This site asks a binder to cover exposed hydrophobic side chains, including a methionine, leucines and a proline, while accommodating the acidic groups and polar backbone beside them. The target is an archaeal FHA domain-containing protein, possibly just one domain of it, and the binder is an 83-residue, three-helix minibinder. All structures and outcomes here are computed predictions, and none comes from an assay.

Target sequence: MGVIDVILLAAGRSSRLGRPKSLVDVDGQPLIQRIISRLHQLGQAEVTVVTNTDLLADIMLFCPSAHVVLNPDPEKGRTGSVQCGLASILERNGRLPKKVLLVPVDRPGWSVKLVSNLLESETSACPVWNDRGGHPLLMVGDDVNAVYLAERDQPLSSLVQRKPMPVDFSWLHLNIDTEADLADLLAASKEDWF

Starting binder: GFEEVVRGFEEEERQAKSPERREYVRATRSAFQKYVRKRSLEQAAEAAGDTSEEAKRQIEEARRFLEKAYRWYVRAYRRLFGR

Co-folded model of the target and the binder:
């Protein structure tokens, strides 16, 4: 596997959590560092972090190996944040990636093995557990172009035809949104795959 | 850390192949430096329990400089990426 382009989404401004999800402490490290460390276990990951004004400097300090870009209008939808990441990759490499792994910082419930299998897909795909689609999302080929050219308020689900990839991974739907989710995050952080 | 980020900006600026890329790198560095200054002032005031008007004025001045740096970053971003 050559270079793996990853867009790590960390641009949300307000949180019911009361503090930035990406910087929540996990055993003495911010969550985003744990995620980037895991991404590098996939191989040669090139990580582009899309963030907001409030987090820009902290993300740069904690993630010096990542390409950090600011979404100036994060409230206008997730597609806009993905477009910011794609624009950065395009400017840097001279072309859009043929494959890109989309990783929300608040959805850390995936393993290296799960994502290694996902990356083998020839079409856009996402893992599915208990009949629910999860993350990360792999975007492939024409779907990458379609997302880049879309209106930023168009939902990704209308732009990306995702093939379900069934997995036996009960942590898939771990979501960090409120203070109550932090106990689950701590429990997950003790697992071998985290 | 801080030094690694600063060295990264210096390298990117030296290697920039367009005026738009160079401006973007400079604006990004400015926003980063202004944020670090604002945070440092906040942390020092908190650690010392300093609620004086002088500490508040310094933090507010740093906040205004950061806001200006952010507006420059957004302009530079839009020029480079067309978004």
């Amino acid at each position: 596997m050559g270079v793996i382009d990853v867009i790590l989404l960390a641009a949300g401004r307000s949180s019911r959590l009361g503090r930035p999800k990406s910087l929540v402490d996990v055993d003495g490290q911010p969550l985003i560092q744990r995620i980037i460390s895991r991404l590098h276990q996939l191989g040669q990951a090139e990580v582009t972090v899309v963030t907001n004004t409030d987090l820009l400097a902290d993300i740069m300090l904690f993630c010096p190996s990542a390409h950090v870009v600011l979404n100036p209008d994060p409230e206008k939808g997730r597609t806009g944040s993905v477009q910011c990441g794609l624009a950065s990759i395009l400017e840097r490499n001279g072309r859009l990636p043929k494959k890109v792994l989309l990783v929300p910082v608040d959805r850390p419930g995936w393993s290296v093995k799960l994502v290694s299998n996902l990356l083998e897909s020839e079409t856009s795909a996402c893992p599915v557990w208990n009949d629910r689609g999860g993350h990360p999302l792999l975007m492939v080929g024409d779907d990458v172009n379609a997302v880049y050219l879309a209106e930023r308020d168009q939902p990704l689900s209308s732009l990306v035809q995702r093939k379900p990839m069934p997995v036996d991974f009960s942590w898939l739907h771990l979501n960090i949104d409120t203070e109550a989710d932090l106990a689950d995050l701590l429990a997950a952080s003790k697992e071998d795959w985290f | 850390g801080f030094e690694e980020v600063v060295r990264g900006f210096e390298e990117e600026e030296r290697q920039a192949k367009s005026p738009e890329r160079r401006e973007y790198v400079r604006a990004t560095r400015s926003a980063f430096q202004k944020y670090v200054r604002k945070r440092s002032l906040e942390q020092a005031a908190e650690a010392a329990g300093d609620t004086s008007e002088e500490a508040k004025r310094q933090i507010e001045e740093a906040r205004r400089f950061l806001e200006k740096a952010y507006r420059w970053y957004v302009r530079a971003y839009r020029r480079l990426f067309g978004r």

## Mutant 1: L80H

Binder Leu80, near the end of helix 3, rests against target Glu91. With histidine there, computed binding goes down. The mutant cannot be placed reliably on the target, so its contacts offer no explanation.

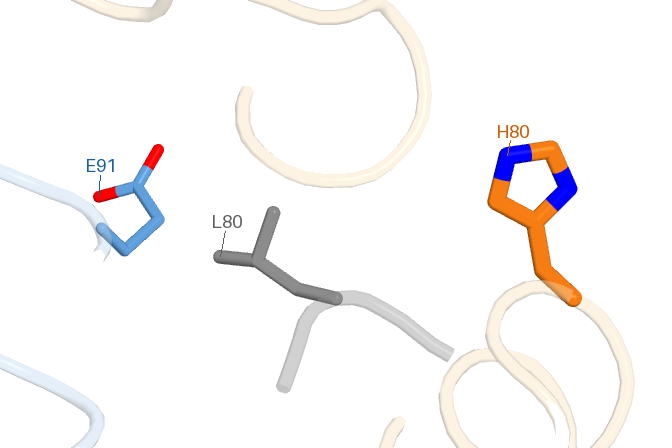
L80H overlaid on the earlier pose beside target Glu91, with the old side chain gray, the new one orange and the target blue. Here and below, any dashes link polar atoms that lie close in one sampled model; the text counts only contacts that most of the models share.

## Mutant 2: F2V

In helix 1, binder Phe2 only grazes target Leu61. The valine mutant ranks far higher and becomes the running best. Val2 grazes the same leucine, so the contacts do not account for this large gain.

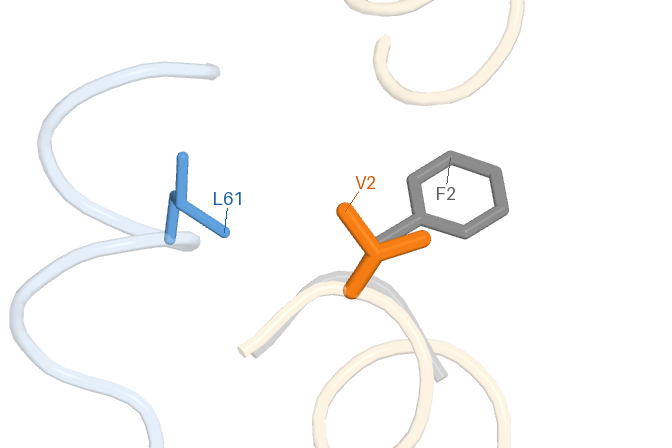
F2V beside target Leu61.

## Mutant 3: L80H

The histidine mutation returns with Val2 in place, where binder Leu80 still lies against target Glu91. Computed binding drops sharply. Again there is no dependable pose to interpret, and leucine stays.

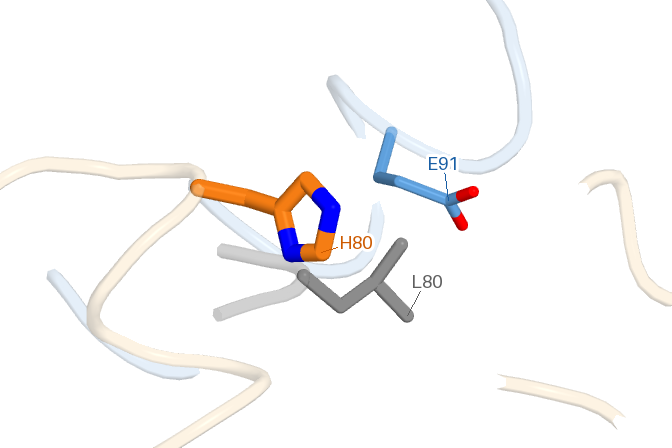
L80H superimposed on the earlier pose, with target Glu91.

## Mutant 4: V2W, Y35I, Y70V

Binder Val2 brushes target Leu61, while Tyr35 in helix 2 covers target Ala57 and hydrogen-bonds to Asp58. Binder Tyr70 in helix 3 touches target Thr53 and Leu56, bonding to the threonine's backbone. The combination ranks far lower. Its placement is uncertain, and no single mutation can be blamed.

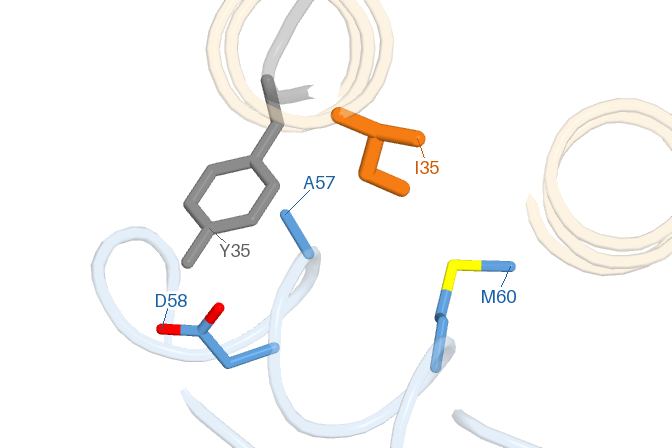
Y35I with target Ala57, Asp58 and Met60.

## Mutant 5: R39K

Binder Arg39 in helix 2 forms a salt bridge with target Asp58. Lysine is predicted to diminish binding greatly, leaving no convincing pose. Since the charge is preserved, arginine's reach or shape may matter in this particular background.

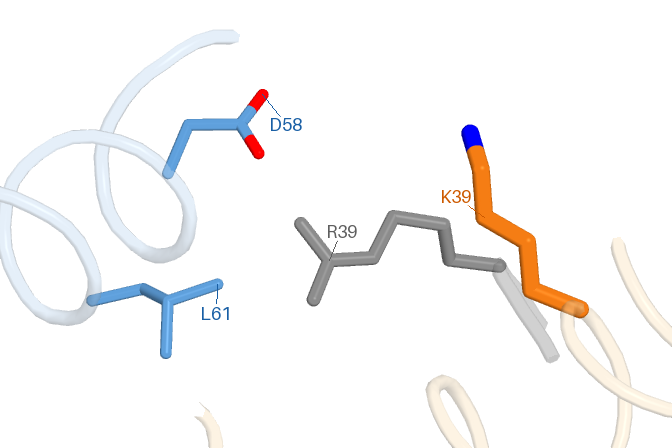
R39K overlaid on the earlier pose, with target Asp58 and Leu61.

## Mutant 6: Y73W

From helix 3, binder Tyr73 touches target Leu56 and Leu70 and hydrogen-bonds to the latter's backbone. The modelled interface deteriorates badly. Tryptophan still meets both leucines but loses the hydrogen bond, suggesting that the tyrosine hydroxyl supplies something packing cannot replace.

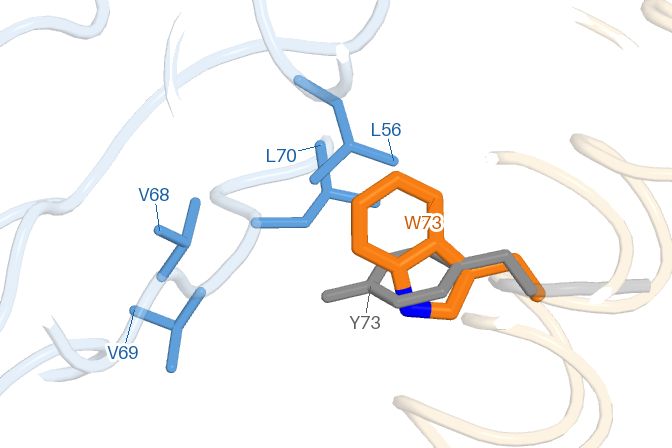
Y73W with target Leu56, Val68, Val69 and Leu70.

## Mutant 7: F32Y

Binder Phe32 in helix 2 sits against target Ala57, Met60 and Leu61. Adding a hydroxyl sends computed binding far down. No trustworthy pose emerges, but burying a polar group in this hydrophobic patch is plausibly costly.

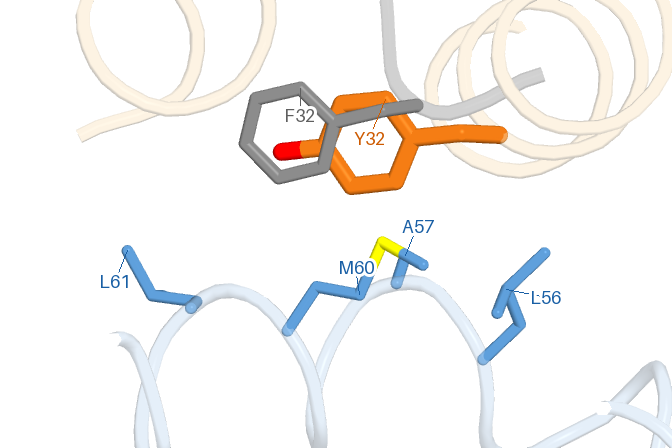
F32Y with target Leu56, Ala57, Met60 and Leu61.

## Mutant 8: Y35G

This mutation removes the side chain of binder Tyr35, which lies over target Ala57 and Asp58 and hydrogen-bonds to the aspartate. The modelled interface improves greatly, and Gly35 joins Val2 in the running best.

Glycine scarcely reaches target Ala57, but contacts shift elsewhere. Binder Arg39, Leu66 and Tyr70 gain packing against target Asp58, Thr53 and Leu70, respectively. Binder Glu4 and Thr28 let go of target Pro64 and Met60, and binder Tyr70 loses its bond to the target Thr53 backbone. Removing the bulky ring may let the helices settle more favorably.

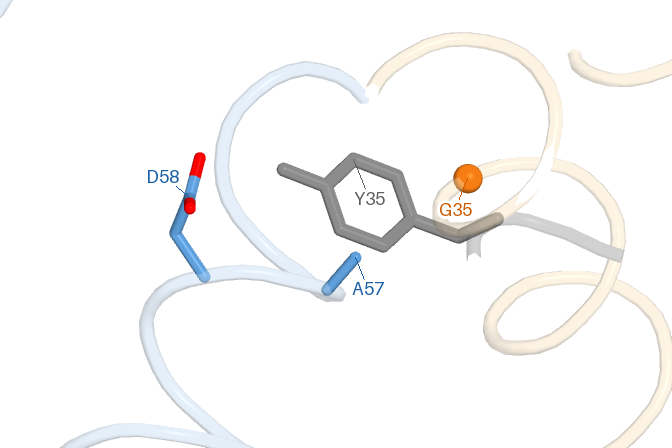
Y35G beside target Ala57 and Asp58.

## Mutant 9: A55S, Y73F, Y77R

In binder helix 3, Ala55 has no steady partner, Tyr73 bonds to the target Leu70 backbone, and Tyr77 lies against target Val69, Pro72 and Cys84. This mutant ranks far below the running best. Phe73 keeps the packing without the bond, Arg77 only skims target Cys84, and binder Tyr70 loses its bond to the target Asn71 backbone. Either tyrosine replacement could be responsible.

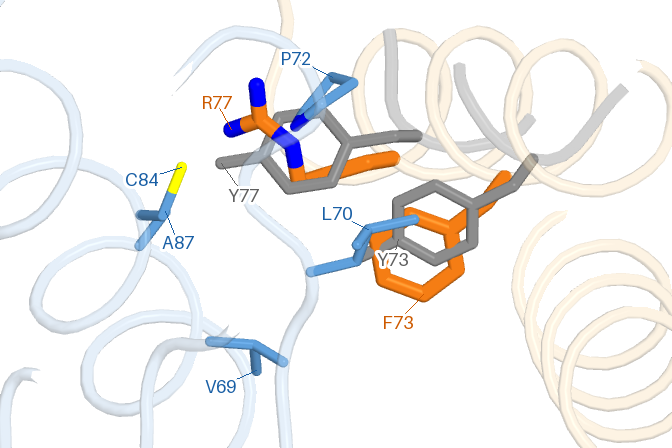
Y77R and Y73F with target Val69, Leu70, Pro72, Cys84 and Ala87.

## Mutant 10: F32W

Binder Phe32, on target Ala57, Met60 and Leu61, becomes a larger aromatic. Computed binding is essentially unchanged, and phenylalanine stays. Tryptophan trades target Leu61 for Leu56, so the patch seems to accept a bigger, mostly nonpolar ring.

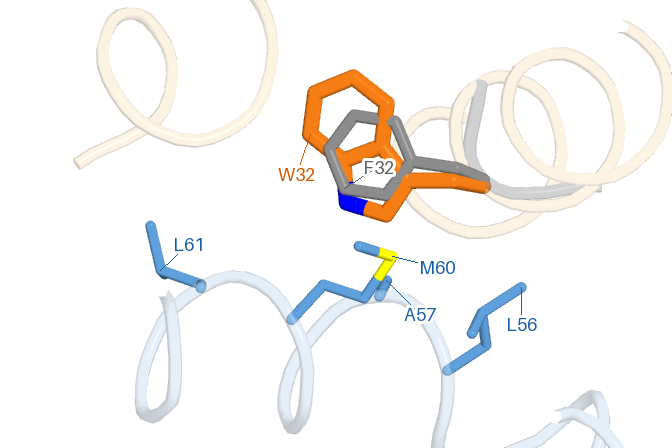
F32W with target Leu56, Ala57, Met60 and Leu61.

## Mutant 11: V5I, L66E, Y77L

Binder Val5 in helix 1 touches target Met60; in binder helix 3, Leu66 meets target Thr53 and Tyr77 covers target Val69, Pro72 and Cys84. Together the mutations are predicted to diminish binding. Ile5 moves to target Leu61, Glu66 finds no steady partner, and Leu77 shifts to target Leu70. Binder Tyr70 also loses its bonds to the target backbone. A looser hold around target Pro72 is one possible cause.

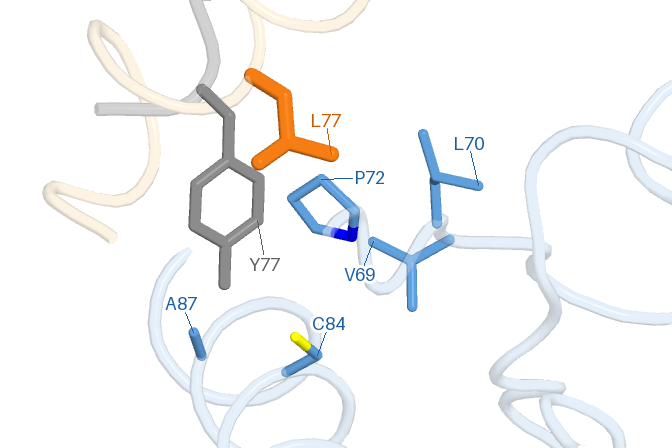
Y77L with target Val69, Leu70, Pro72, Cys84 and Ala87.

## Mutant 12: Y73I

Isoleucine replaces binder Tyr73, which contacts target Leu70 and bonds to its backbone. Computed binding falls steeply. Ile73 still touches that leucine but cannot supply the bond, and binder Leu66, Tyr70 and Arg83 also lose contacts. As with tryptophan, the missing hydroxyl is a likely factor.

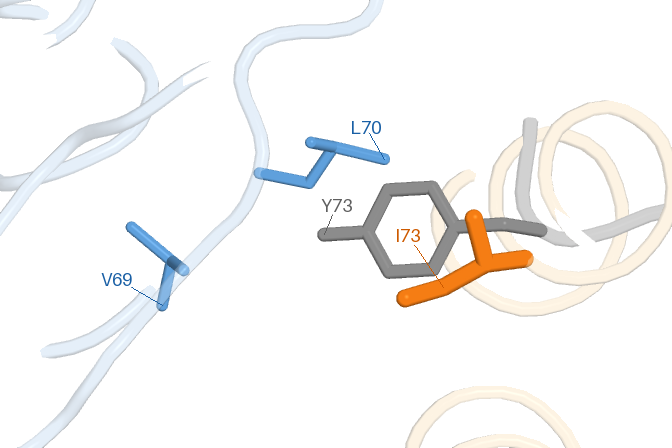
Y73I beside target Val69 and Leu70.

## Mutant 13: V5Y, Q58E, L66F

Binder Val5 and Leu66 touch target Met60 and Thr53, respectively, while binder Gln58 in helix 3 makes no lasting contact. The result ranks far lower, without a reliable pose. The larger rings may crowd the interface, though their effects cannot be separated from the added charge.

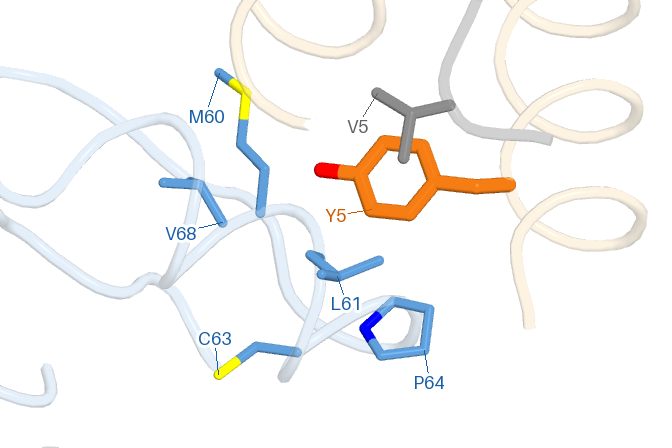
V5Y with target Met60, Leu61, Cys63, Pro64 and Val68.

## Mutant 14: R39K, Y70D, L80H

Binder Arg39 pairs with target Asp58 and touches Leu61. Binder Tyr70 spans target Thr53, Leu70 and Pro72, bonding to the backbone of Asn71 and Pro72, while binder Leu80 meets target Glu91. The trio is predicted to boost binding, and all three enter the running best.

Lys39 keeps the salt bridge, Asp70 hydrogen-bonds to target Thr53, and His80 hydrogen-bonds to target Glu91. Binder Val2, Phe32 and Tyr73 gain packing, while Tyr77, Phe81 and Arg83 lose some. The new polar pairings may help, but no mutation can take sole credit. R39K and L80H each ranked lower alone, so their effects appear to depend on context, perhaps on binder Gly35 or Asp70.

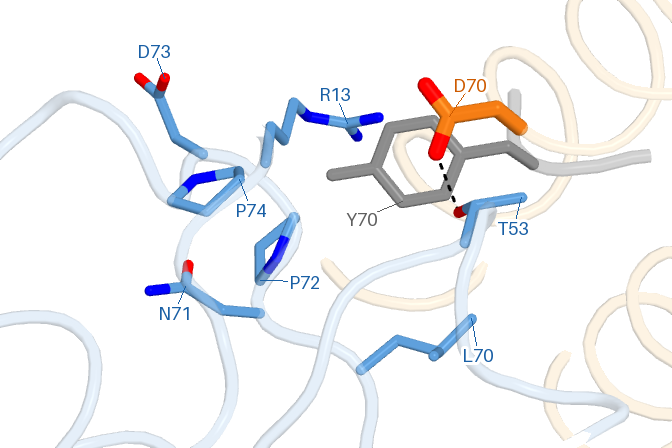
Y70D with target residues including Thr53, Leu70, Asn71 and Pro72.

## Mutant 15: T28Y, F32L, H80R

Binder Thr28 in helix 2 grazes target Leu56, part of the patch covered by binder Phe32, and His80 bonds to target Glu91. Computed binding plunges, and the mutant has no clear placement. Losing the aromatic at 32 is a reasonable suspect, but either other mutation could contribute.

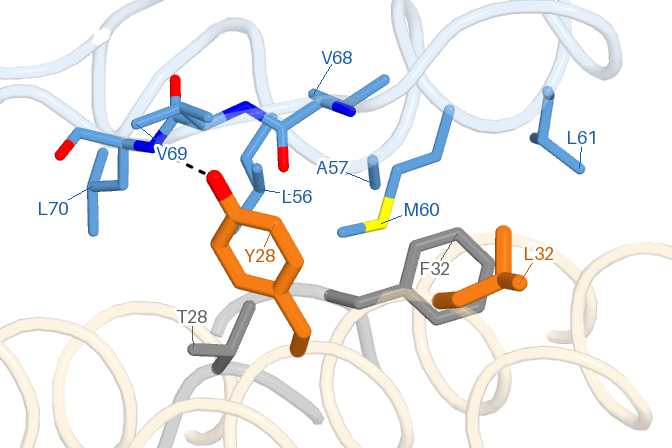
F32L and T28Y with target residues including Leu56, Ala57, Met60 and Leu61.

## Mutant 16: R83M

The binder's terminal Arg83 hydrogen-bonds to target Gln83 and the backbone of target Tyr148. Methionine ranks about level and is not kept. It makes a backbone hydrogen bond with target Arg152 instead, suggesting an adaptable chain end.

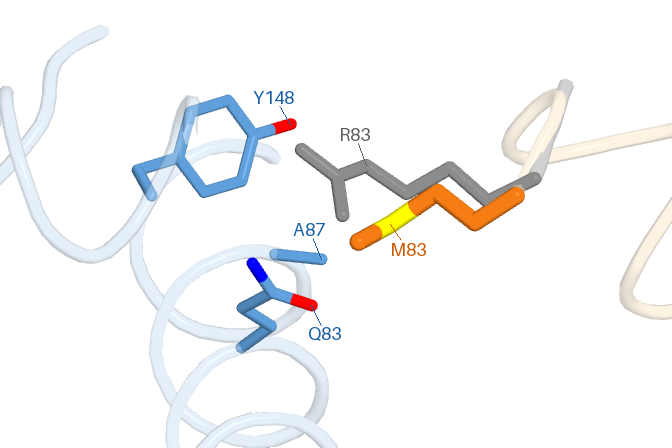
R83M with target Gln83, Ala87 and Tyr148.

## Mutant 17: F32A, Y73K, F81R

Three binder aromatics change: Phe32 on the patch around target Met60, Tyr73 on target Leu70 and Pro72, and Phe81 in helix 3 on target Ala87 and Glu91. Predicted binding is greatly diminished, with no credible pose. Stripping these rings probably removes too much packing, though their individual shares are unknown.

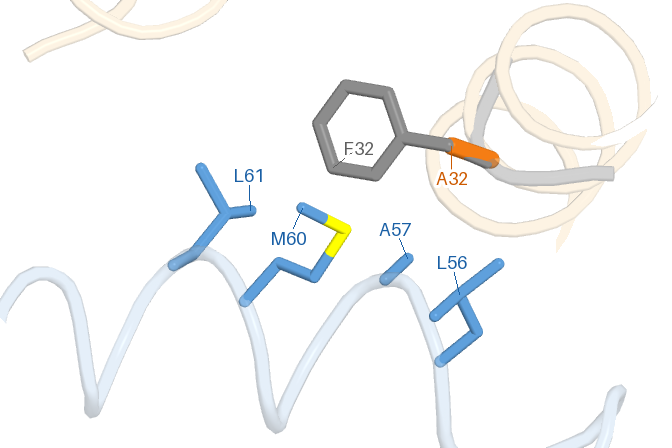
F32A overlaid on the earlier pose, with target Leu56, Ala57, Met60 and Leu61.

## Mutant 18: R83S

Serine replaces binder Arg83, the partner of target Gln83 and Tyr148. Computed binding holds steady, and arginine stays. Ser83 merely brushes target Arg152, which implies that the arginine's hydrogen bonds add little.

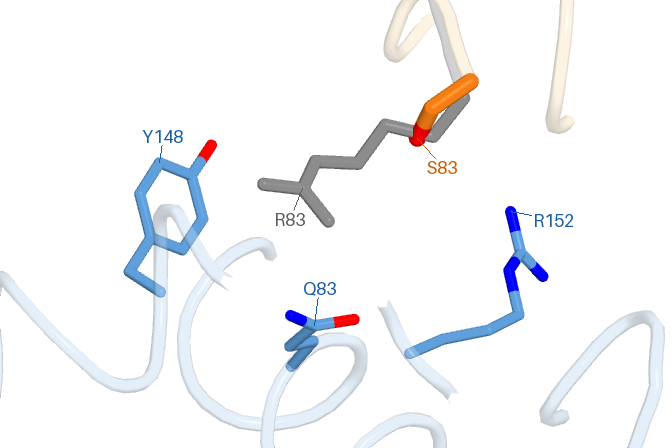
R83S with target Gln83, Tyr148 and Arg152.

## What this target wants

The overall best is mutant 14, which carries F2V, Y35G, R39K, Y70D and L80H. It ranks far higher than the start, and its interface is predicted with confidence.

Final binder: GVEEVVRGFEEEERQAKSPERREYVRATRSAFQKGVRKKSLEQAAEAAGDTSEEAKRQIEEARRFLEKADRWYVRAYRRHFGR

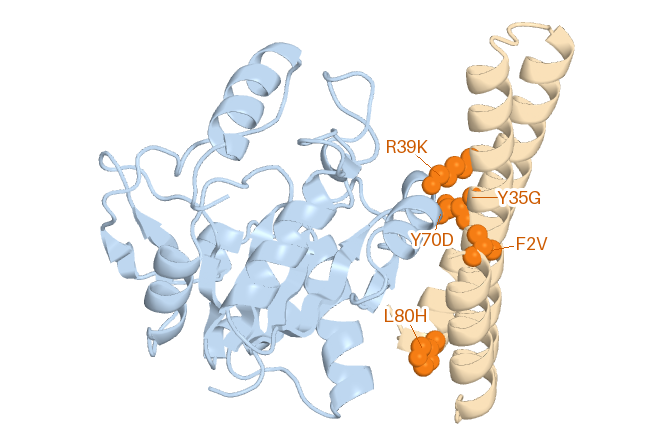
The final complex, with the target pale blue, the binder pale orange and side chains that differ from the start as orange spheres.

The predictions favor phenylalanine or tryptophan at binder position 32, on the hydrophobic patch around target Met60, and tyrosine at 73, hydrogen-bonded to the target Leu70 backbone. Binder Val5 and Phe9 add packing on target Met60, binder Val74 and Tyr77 on target Pro72, and binder Phe81 on target Ala87, although none is tested alone. Valine at binder position 2 and glycine at 35 are strongly preferred to the original aromatics.

Around this core, the models favor binder Lys39, Asp70 and His80 as a set, facing target Asp58, Thr53 and Glu91, with binder Arg21 also bridging to that glutamate. Binder position 83 is tolerant. The predictions argue against adding a hydroxyl at 32, replacing the tyrosine at 73, or assuming that a mutation accepted in combination will also suit the binder alone.